# Fitting a minibinder to arsenate reductase

How can a small protein cover exposed hydrocarbon while also satisfying the charges around it? This site on arsenate reductase, from unclassified Xanthomonadales, poses that problem, with helical alanine, valine and leucine lying among glutamates, arginines and a lysine.

Target sequence: MRANDQPPVEMFGLEHCDTCKKARKWLATAGIAVRFSDYRQQPIAGEQLKAWGTELGWEALVNRSGTTWRNLLPQRQHPGTAAEYVLLVRENPSLLRRPILLVDGKVTLGFSHGLYEKLFA

Starting binder, 66 residues: QQRLRALGGAALASPEARRAFLREELELAPDPEERRKLARILMRYYGFTREEIEEVIEEIDREFYQ

This is the structural model for those sequences.
Amino acid sequence: MRANDQPPVEMFGLEHCDTCKKARKWLATAGIAVRFSDYRQQPIAGEQLKAWGTELGWEALVNRSGTTWRNLLPQRQHPGTAAEYVLLVRENPSLLRRPILLVDGKVTLGFSHGLYEKLFA
Amino acid sequence: QQRLRALGGAALASPEARRAFLREELELAPDPEERRKLARILMRYYGFTREEIEEVIEEIDREFYQ
């Protein structure tokens, strides 16, 4: 396999997130170049978040199991629309599951060695 | 106003940025029922007036609806 035949790889995440760091280290060790964007510093466009939420499901994209979610006002814990989810993510960037990996337009959430080995096999 | 600072920071500091934020959010909810739900959140937690929201909706509908 030649380096120039690798599909473009983009990653969205948070710079100091341990899982994002592990994913970036795995890609570097595998010789795979990645364009990384920290979405607290460069917010993801609302239409992009809506597209991912529609395609993947909001429960897959947004972490509702942690302290940040439990600390939302009760009225905000039952979003019924894409626009509401986008507001919650903008208000609380840590709610967005990460890393978000784009390879040739295909979206993968999270990181594990097995997951990335399968993706780049 | 304080909710806007807590949530938006510098991005919501100017009237132009505030209106752009409002429009972007309303464009995500083209369905009237979704717009009503979103409008309540925008008024209650972000301090937008009903008049501001209705004006932007009219602009979006004028540009989008053929």

All structures and effects here are computed, not measured, and each outcome comes from comparing predicted interfaces. Mutations are always in the binder, and each variant is made from and compared with the running best, initially the starting design.

## Helix 3 and its neighbors

Problem: Binder E34 rests against target T81. What does E34R do?

Solution: The calculation strongly disfavors it and finds no reliable binding arrangement. Reversing the charge near target E84 might look harmless, and the contacts do not explain the loss.

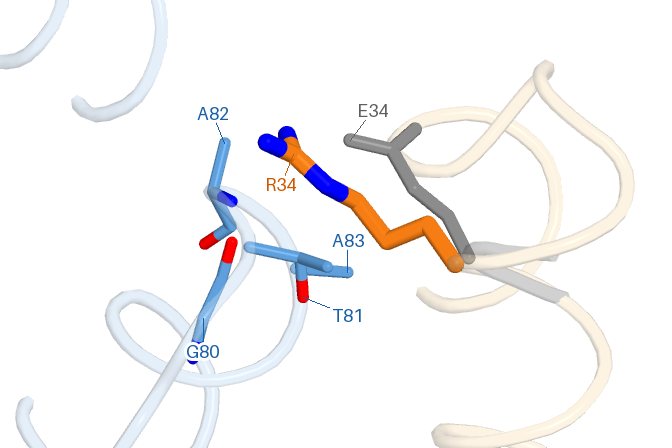
E34R near target T81 and A83, overlaid on the earlier pose, with the old side chain gray, the new one orange and target residues blue. Throughout, dashed lines are the polar contacts of just the one model drawn; the discussion ignores those that don't recur across predictions.

Problem: Binder E27 grazes target E47, L28 lies against target G46, E47, K50, A83 and V86, and L38 covers target A83 and L87. How does E27Q/L28M/L38D fare?

Solution: It is predicted to destabilize the complex greatly, leaving the binder's placement uncertain. Aspartate on a nonpolar patch is a plausible cause, though not an isolated one.

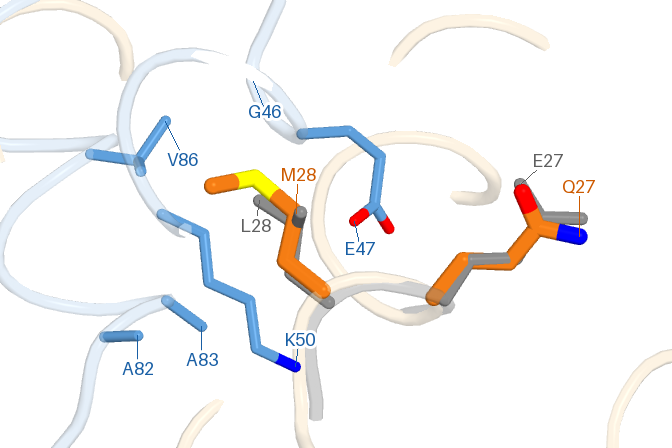
L28M and E27Q overlaid on the earlier pose, near target E47, K50 and V86.

Problem: Binder R44 only brushes target Q75. What happens when it changes along with the T81 and A83/L87 contacts, in E34P/L38R/R44A?

Solution: Predicted binding diminishes sharply, and no dependable pose emerges. Proline may distort helix 3, and arginine brings charge onto hydrocarbon; either could contribute.

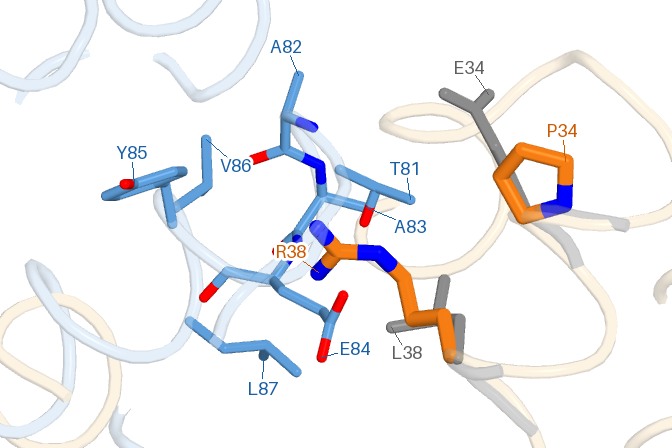
L38R and E34P overlaid on the earlier pose, near target T81, A83 and L87.

Problem: Binder F21, like L38, touches target L87, while E27 sits at the margin. What follows from F21W/E27P/L38I?

Solution: This variant is heavily disfavored by the calculation, which cannot place it with confidence. Proline lacks the backbone NH that helix 2 would use, but the two nonpolar swaps cannot be judged separately.

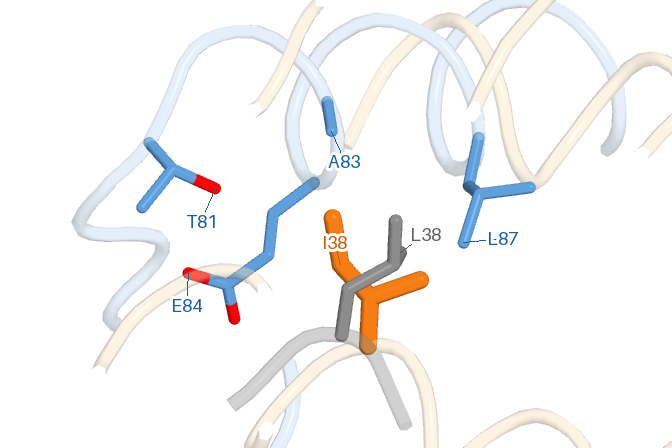
L38I overlaid on the earlier pose, beside target A83, E84 and L87.

Problem: Binder L38 covers target A83 and L87, whereas L42 and R44 just reach target L87 and Q75, respectively. What is the effect of L38A/L42M/R44L?

Solution: A large destabilization is predicted, with no trustworthy pose. Alanine may leave the patch uncovered, although the other mutations could share the blame.

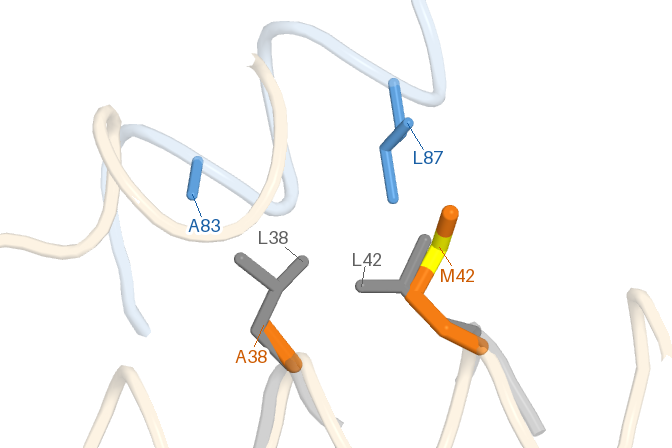
L38A and L42M overlaid on the earlier pose, facing target A83 and L87.

Problem: L38E alone replaces the leucine over target A83 and L87. How does the complex respond?

Solution: The calculation strongly disfavors it, and the pose is unresolved. Here position 38 is isolated: a carboxylate probably pays heavily to shed water against nonpolar residues, especially near target E84.

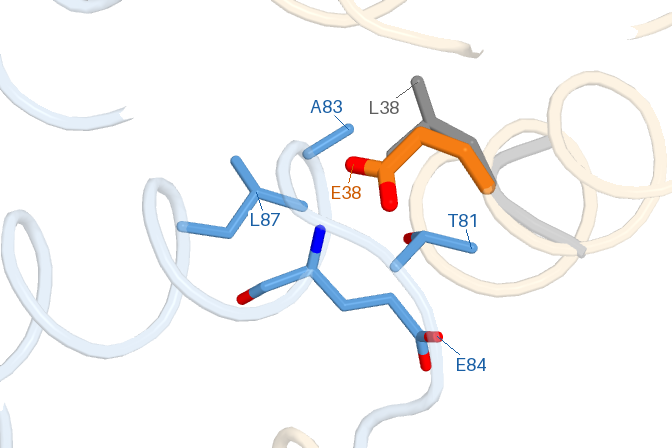
L38E overlaid on the earlier pose, near target A83, E84 and L87.

## Helix 2 and the surrounding contacts

Problem: Binder E24 hydrogen-bonds to the target G46 backbone and forms a salt bridge with target R90. L28 bonds through its backbone to target K50, and L38 covers target A83 and L87. What does E24T/L28Y/L38I do?

Solution: Predicted binding is about unchanged, and the variant is not kept. The binder adopts a different pose, with Y28 against target T19 and R98 and its backbone bonded to R98. T24 and I38 have no lasting contacts, so the tie says little about their fit at the original site.

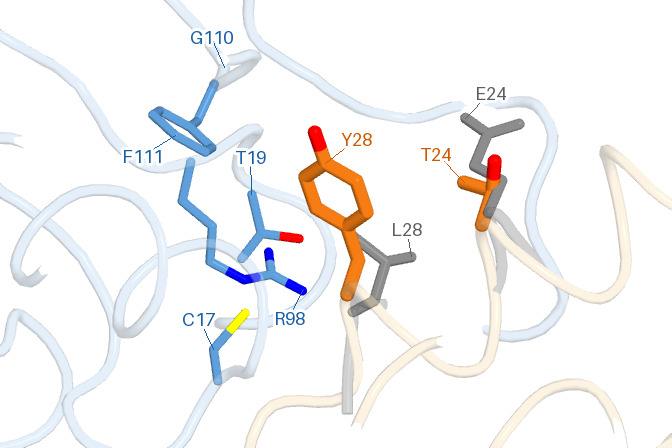
L28Y and E24T near target T19 and R98, with the old binder overlaid on the new pose.

Problem: In a binder loop, L7 leans on target E91. What comes of L7Q?

Solution: The calculation is essentially indifferent, and leucine stays. Q7 lies against target R90 instead, suggesting that this charged edge accepts a polar side chain too.

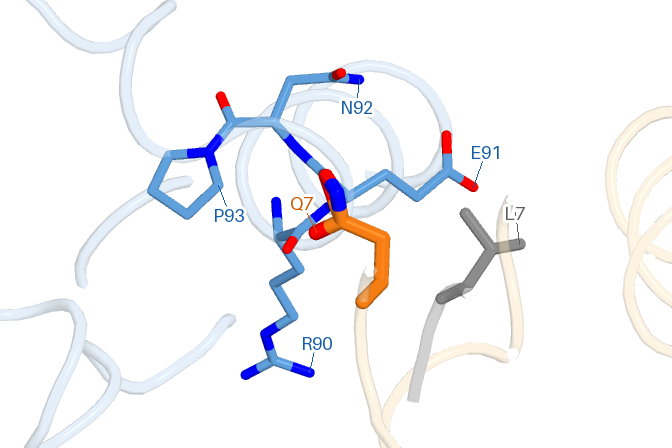
L7Q beside target R90 and E91.

Problem: Binder E25 lies against target L87. How does E25L compare?

Solution: It is predicted to boost binding greatly and becomes the running best. L25 contacts target V86 as well as L87, probably replacing a poorly hydrated charge with matching hydrocarbon. Binder E24 and L42 also settle against target G46 and L87, respectively, and binder Y46 gains a hydrogen bond to target R76.

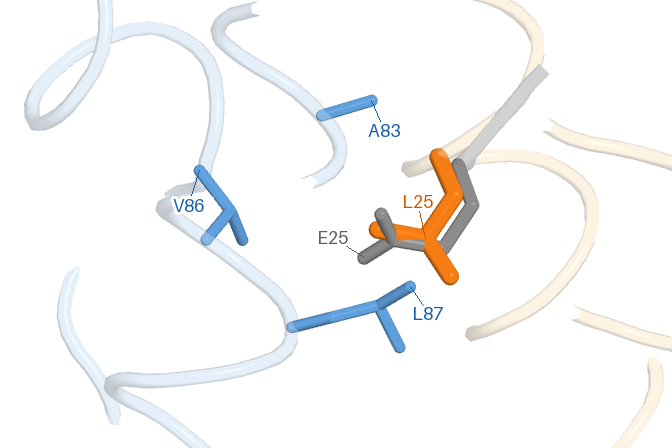
E25L facing target A83, V86 and L87.

Problem: With L25 in place, binder I41 touches target E84. What does I41H do?

Solution: The complex is predicted to be much less stable. H41 reaches target R76 as well as E84, and binder Y45 meets target Q75, but binder E24, L25 and K37 lose packing against target G46, V86 and E84, respectively. The ring may be nudging the helices out of position.

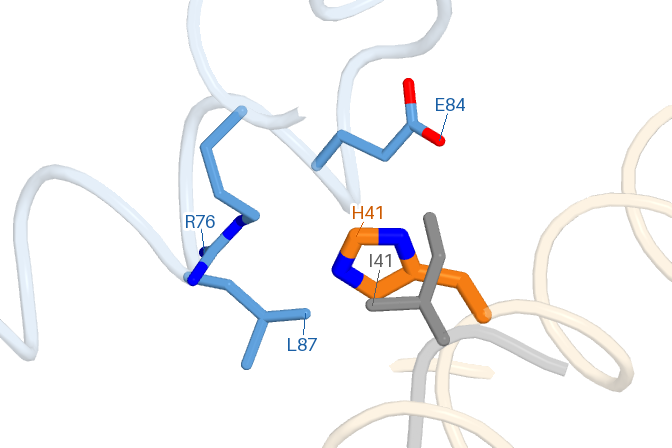
I41H among target R76, E84 and L87.

Problem: Binder L28 spans target G46, E47, K50, A83 and V86. What is expected of L28P?

Solution: The calculation disfavors it by a wide margin and yields no credible pose. Proline probably covers less of this surface and may disturb the helix end whose backbone bonds to target K50.

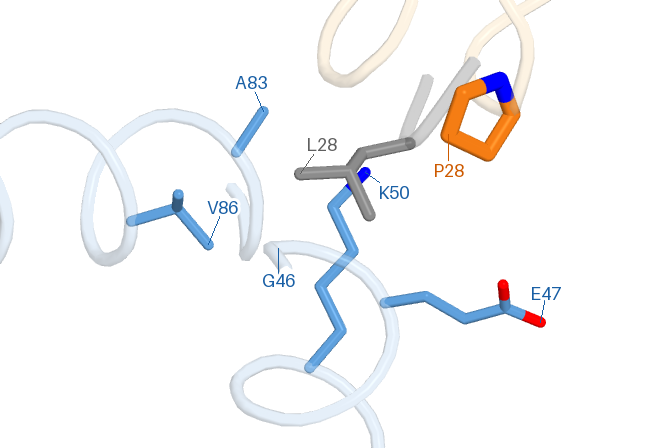
L28P near target G46, E47, K50, A83 and V86.

Problem: Binder F21 now rests on target L87 and R90. How does F21E fare?

Solution: Predicted stability hardly changes, so phenylalanine remains. E21 forms a salt bridge with target R90, perhaps offsetting the lost ring packing and the loss of binder K37's contacts with target E84 and binder E24's packing on target G46.

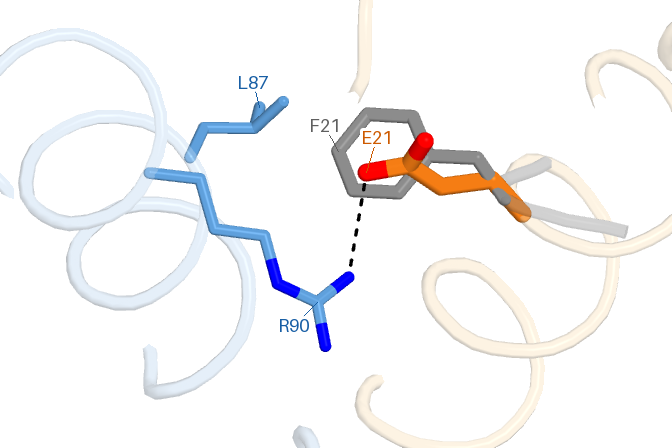
F21E beside target L87 and R90.

## The charged rim and the helix faces

Problem: Binder K37 pairs with target E84, while P30 and E55 make no consistent target contact. What does P30D/K37R/E55P do?

Solution: It is favored by the calculation and becomes the running best. D30 forms a salt bridge with target K50, whereas R37 and P55 hold no regular contact. Binder E24 and L25 lose packing on target G46 and V86, respectively. The new charge pair is a likely contributor, but is not tested alone.

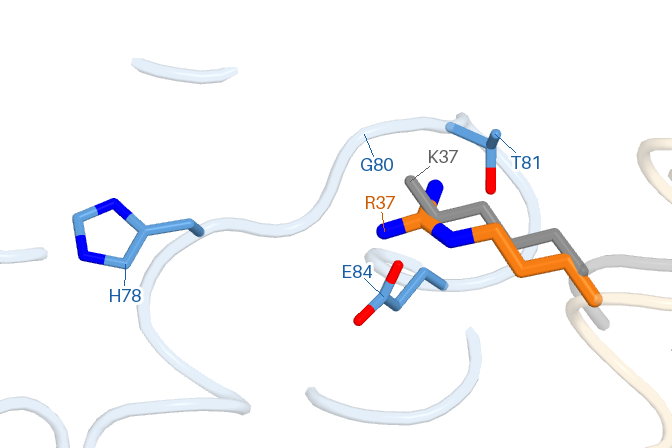
K37R near target T81 and E84.

Problem: Binder L38 now touches target A83, and I41 touches target E84. Binder Y46 hydrogen-bonds to target R76 and E91 and lies on target L87. What results from L38I/I41T/Y46M?

Solution: The trio is predicted to stabilize the complex, and all three mutations carry forward. I38 contacts target A83 and E84, T41 only skims target R76, E84 and L87, and M46 lies on target L87 and E91 without tyrosine's hydrogen bonds. Smaller or more flexible side chains may seat helix 3 better, though no single mutation can be credited.

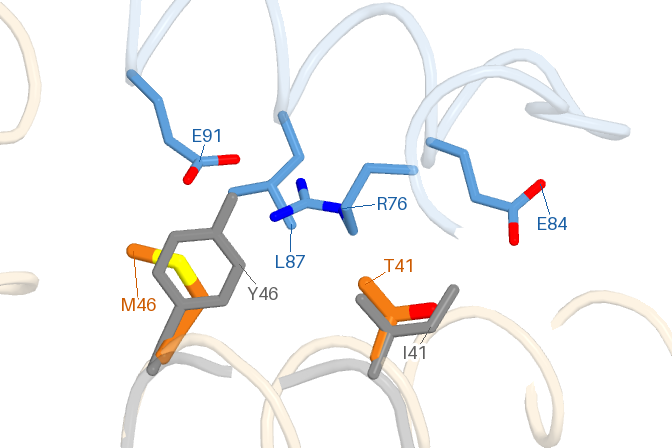
Y46M and I41T near target R76, E84, L87 and E91.

Problem: Binder L25 now covers target A83, V86 and L87, while A29 and D61 have no persistent target partner. How does L25F/A29T/D61N compare?

Solution: Binding is predicted to diminish. F25 keeps target V86 and L87 but loses A83, T29 grazes target K50, and N61 stays out of contact. Binder D30 loses its salt bridge to target K50, and binder I38 and Y45 lose target E84 and L73, respectively. Disturbance around target K50 may matter, but the cause is not isolated.

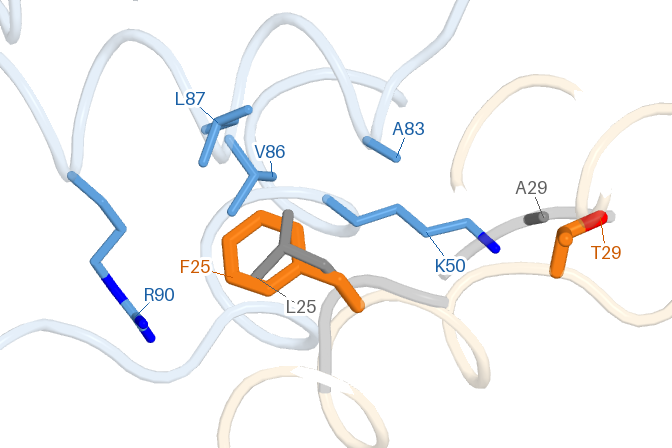
L25F and A29T near target K50, V86 and L87.

Problem: Binder G9 bonds backbone to backbone with target R40, L25 covers the nonpolar patch, and Y45 rests on target L73 and R76. What about G9Q/L25F/Y45D?

Solution: The calculation rates it about level, and the running best stands. Q9 loses the backbone bond, F25 touches target V86, L87 and R90, and D45 gains a salt bridge to target R76 and a hydrogen bond to target Q75. Binder T41 and R44 also pack against those two residues, respectively. Gains and losses may cancel, so phenylalanine at 25 need not sink a design.

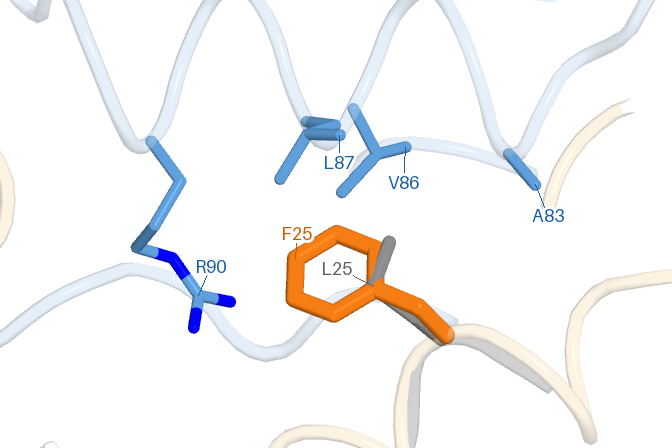
L25F against target A83, V86, L87 and R90.

Problem: Binder E24 links the target G46 backbone and target R90. What does E24F do?

Solution: Predicted binding diminishes steeply. F24 contacts target G46, V86 and R90, and binder T41 gains a hydrogen bond to target E84, but binder L28 stops packing on target K50. The ring can form neither glutamate's hydrogen bond nor its salt bridge, which probably matter in this pose.

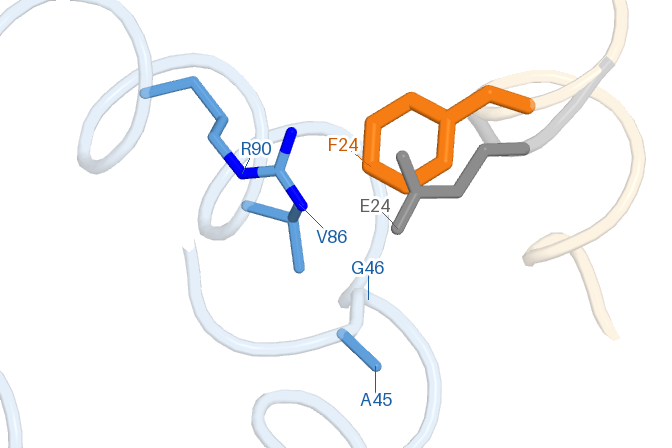
E24F near target G46, V86 and R90.

## What the target wants

The overall best combines E25L, P30D/K37R/E55P and L38I/I41T/Y46M. It has a confidently modelled interface and is strongly favored over the start by the calculation.

Final sequence: QQRLRALGGAALASPEARRAFLRELLELADDPEERRRIARTLMRYMGFTREEIEPVIEEIDREFYQ

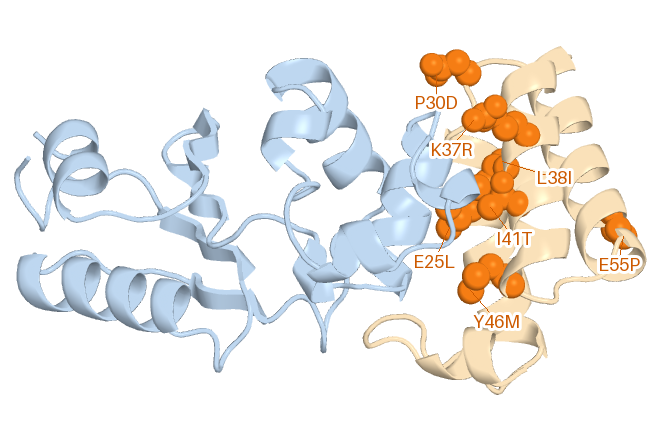
The final complex, with the target pale blue, the binder pale orange and side chains that differ from the start shown as orange spheres.

The predictions favor aliphatic side chains over target A83, V86 and L87: leucine at binder positions 25 and 28, and leucine or isoleucine at 38, supported by L42 and M46. Leucine at 25 is the clearest single gain.

Around that patch, they favor complementary charges. Binder E24 serves target R90 and the G46 backbone, D30 pairs with target K50, and R37 pairs with target E84 in the final model, although D30 and R37 are never tested separately. Binder positions 7 and 21 tolerate glutamine and glutamate, respectively.

The calculations argue against acid at binder position 25, charge at 38, arginine at 34, histidine at 41, proline at 28 and phenylalanine at 24.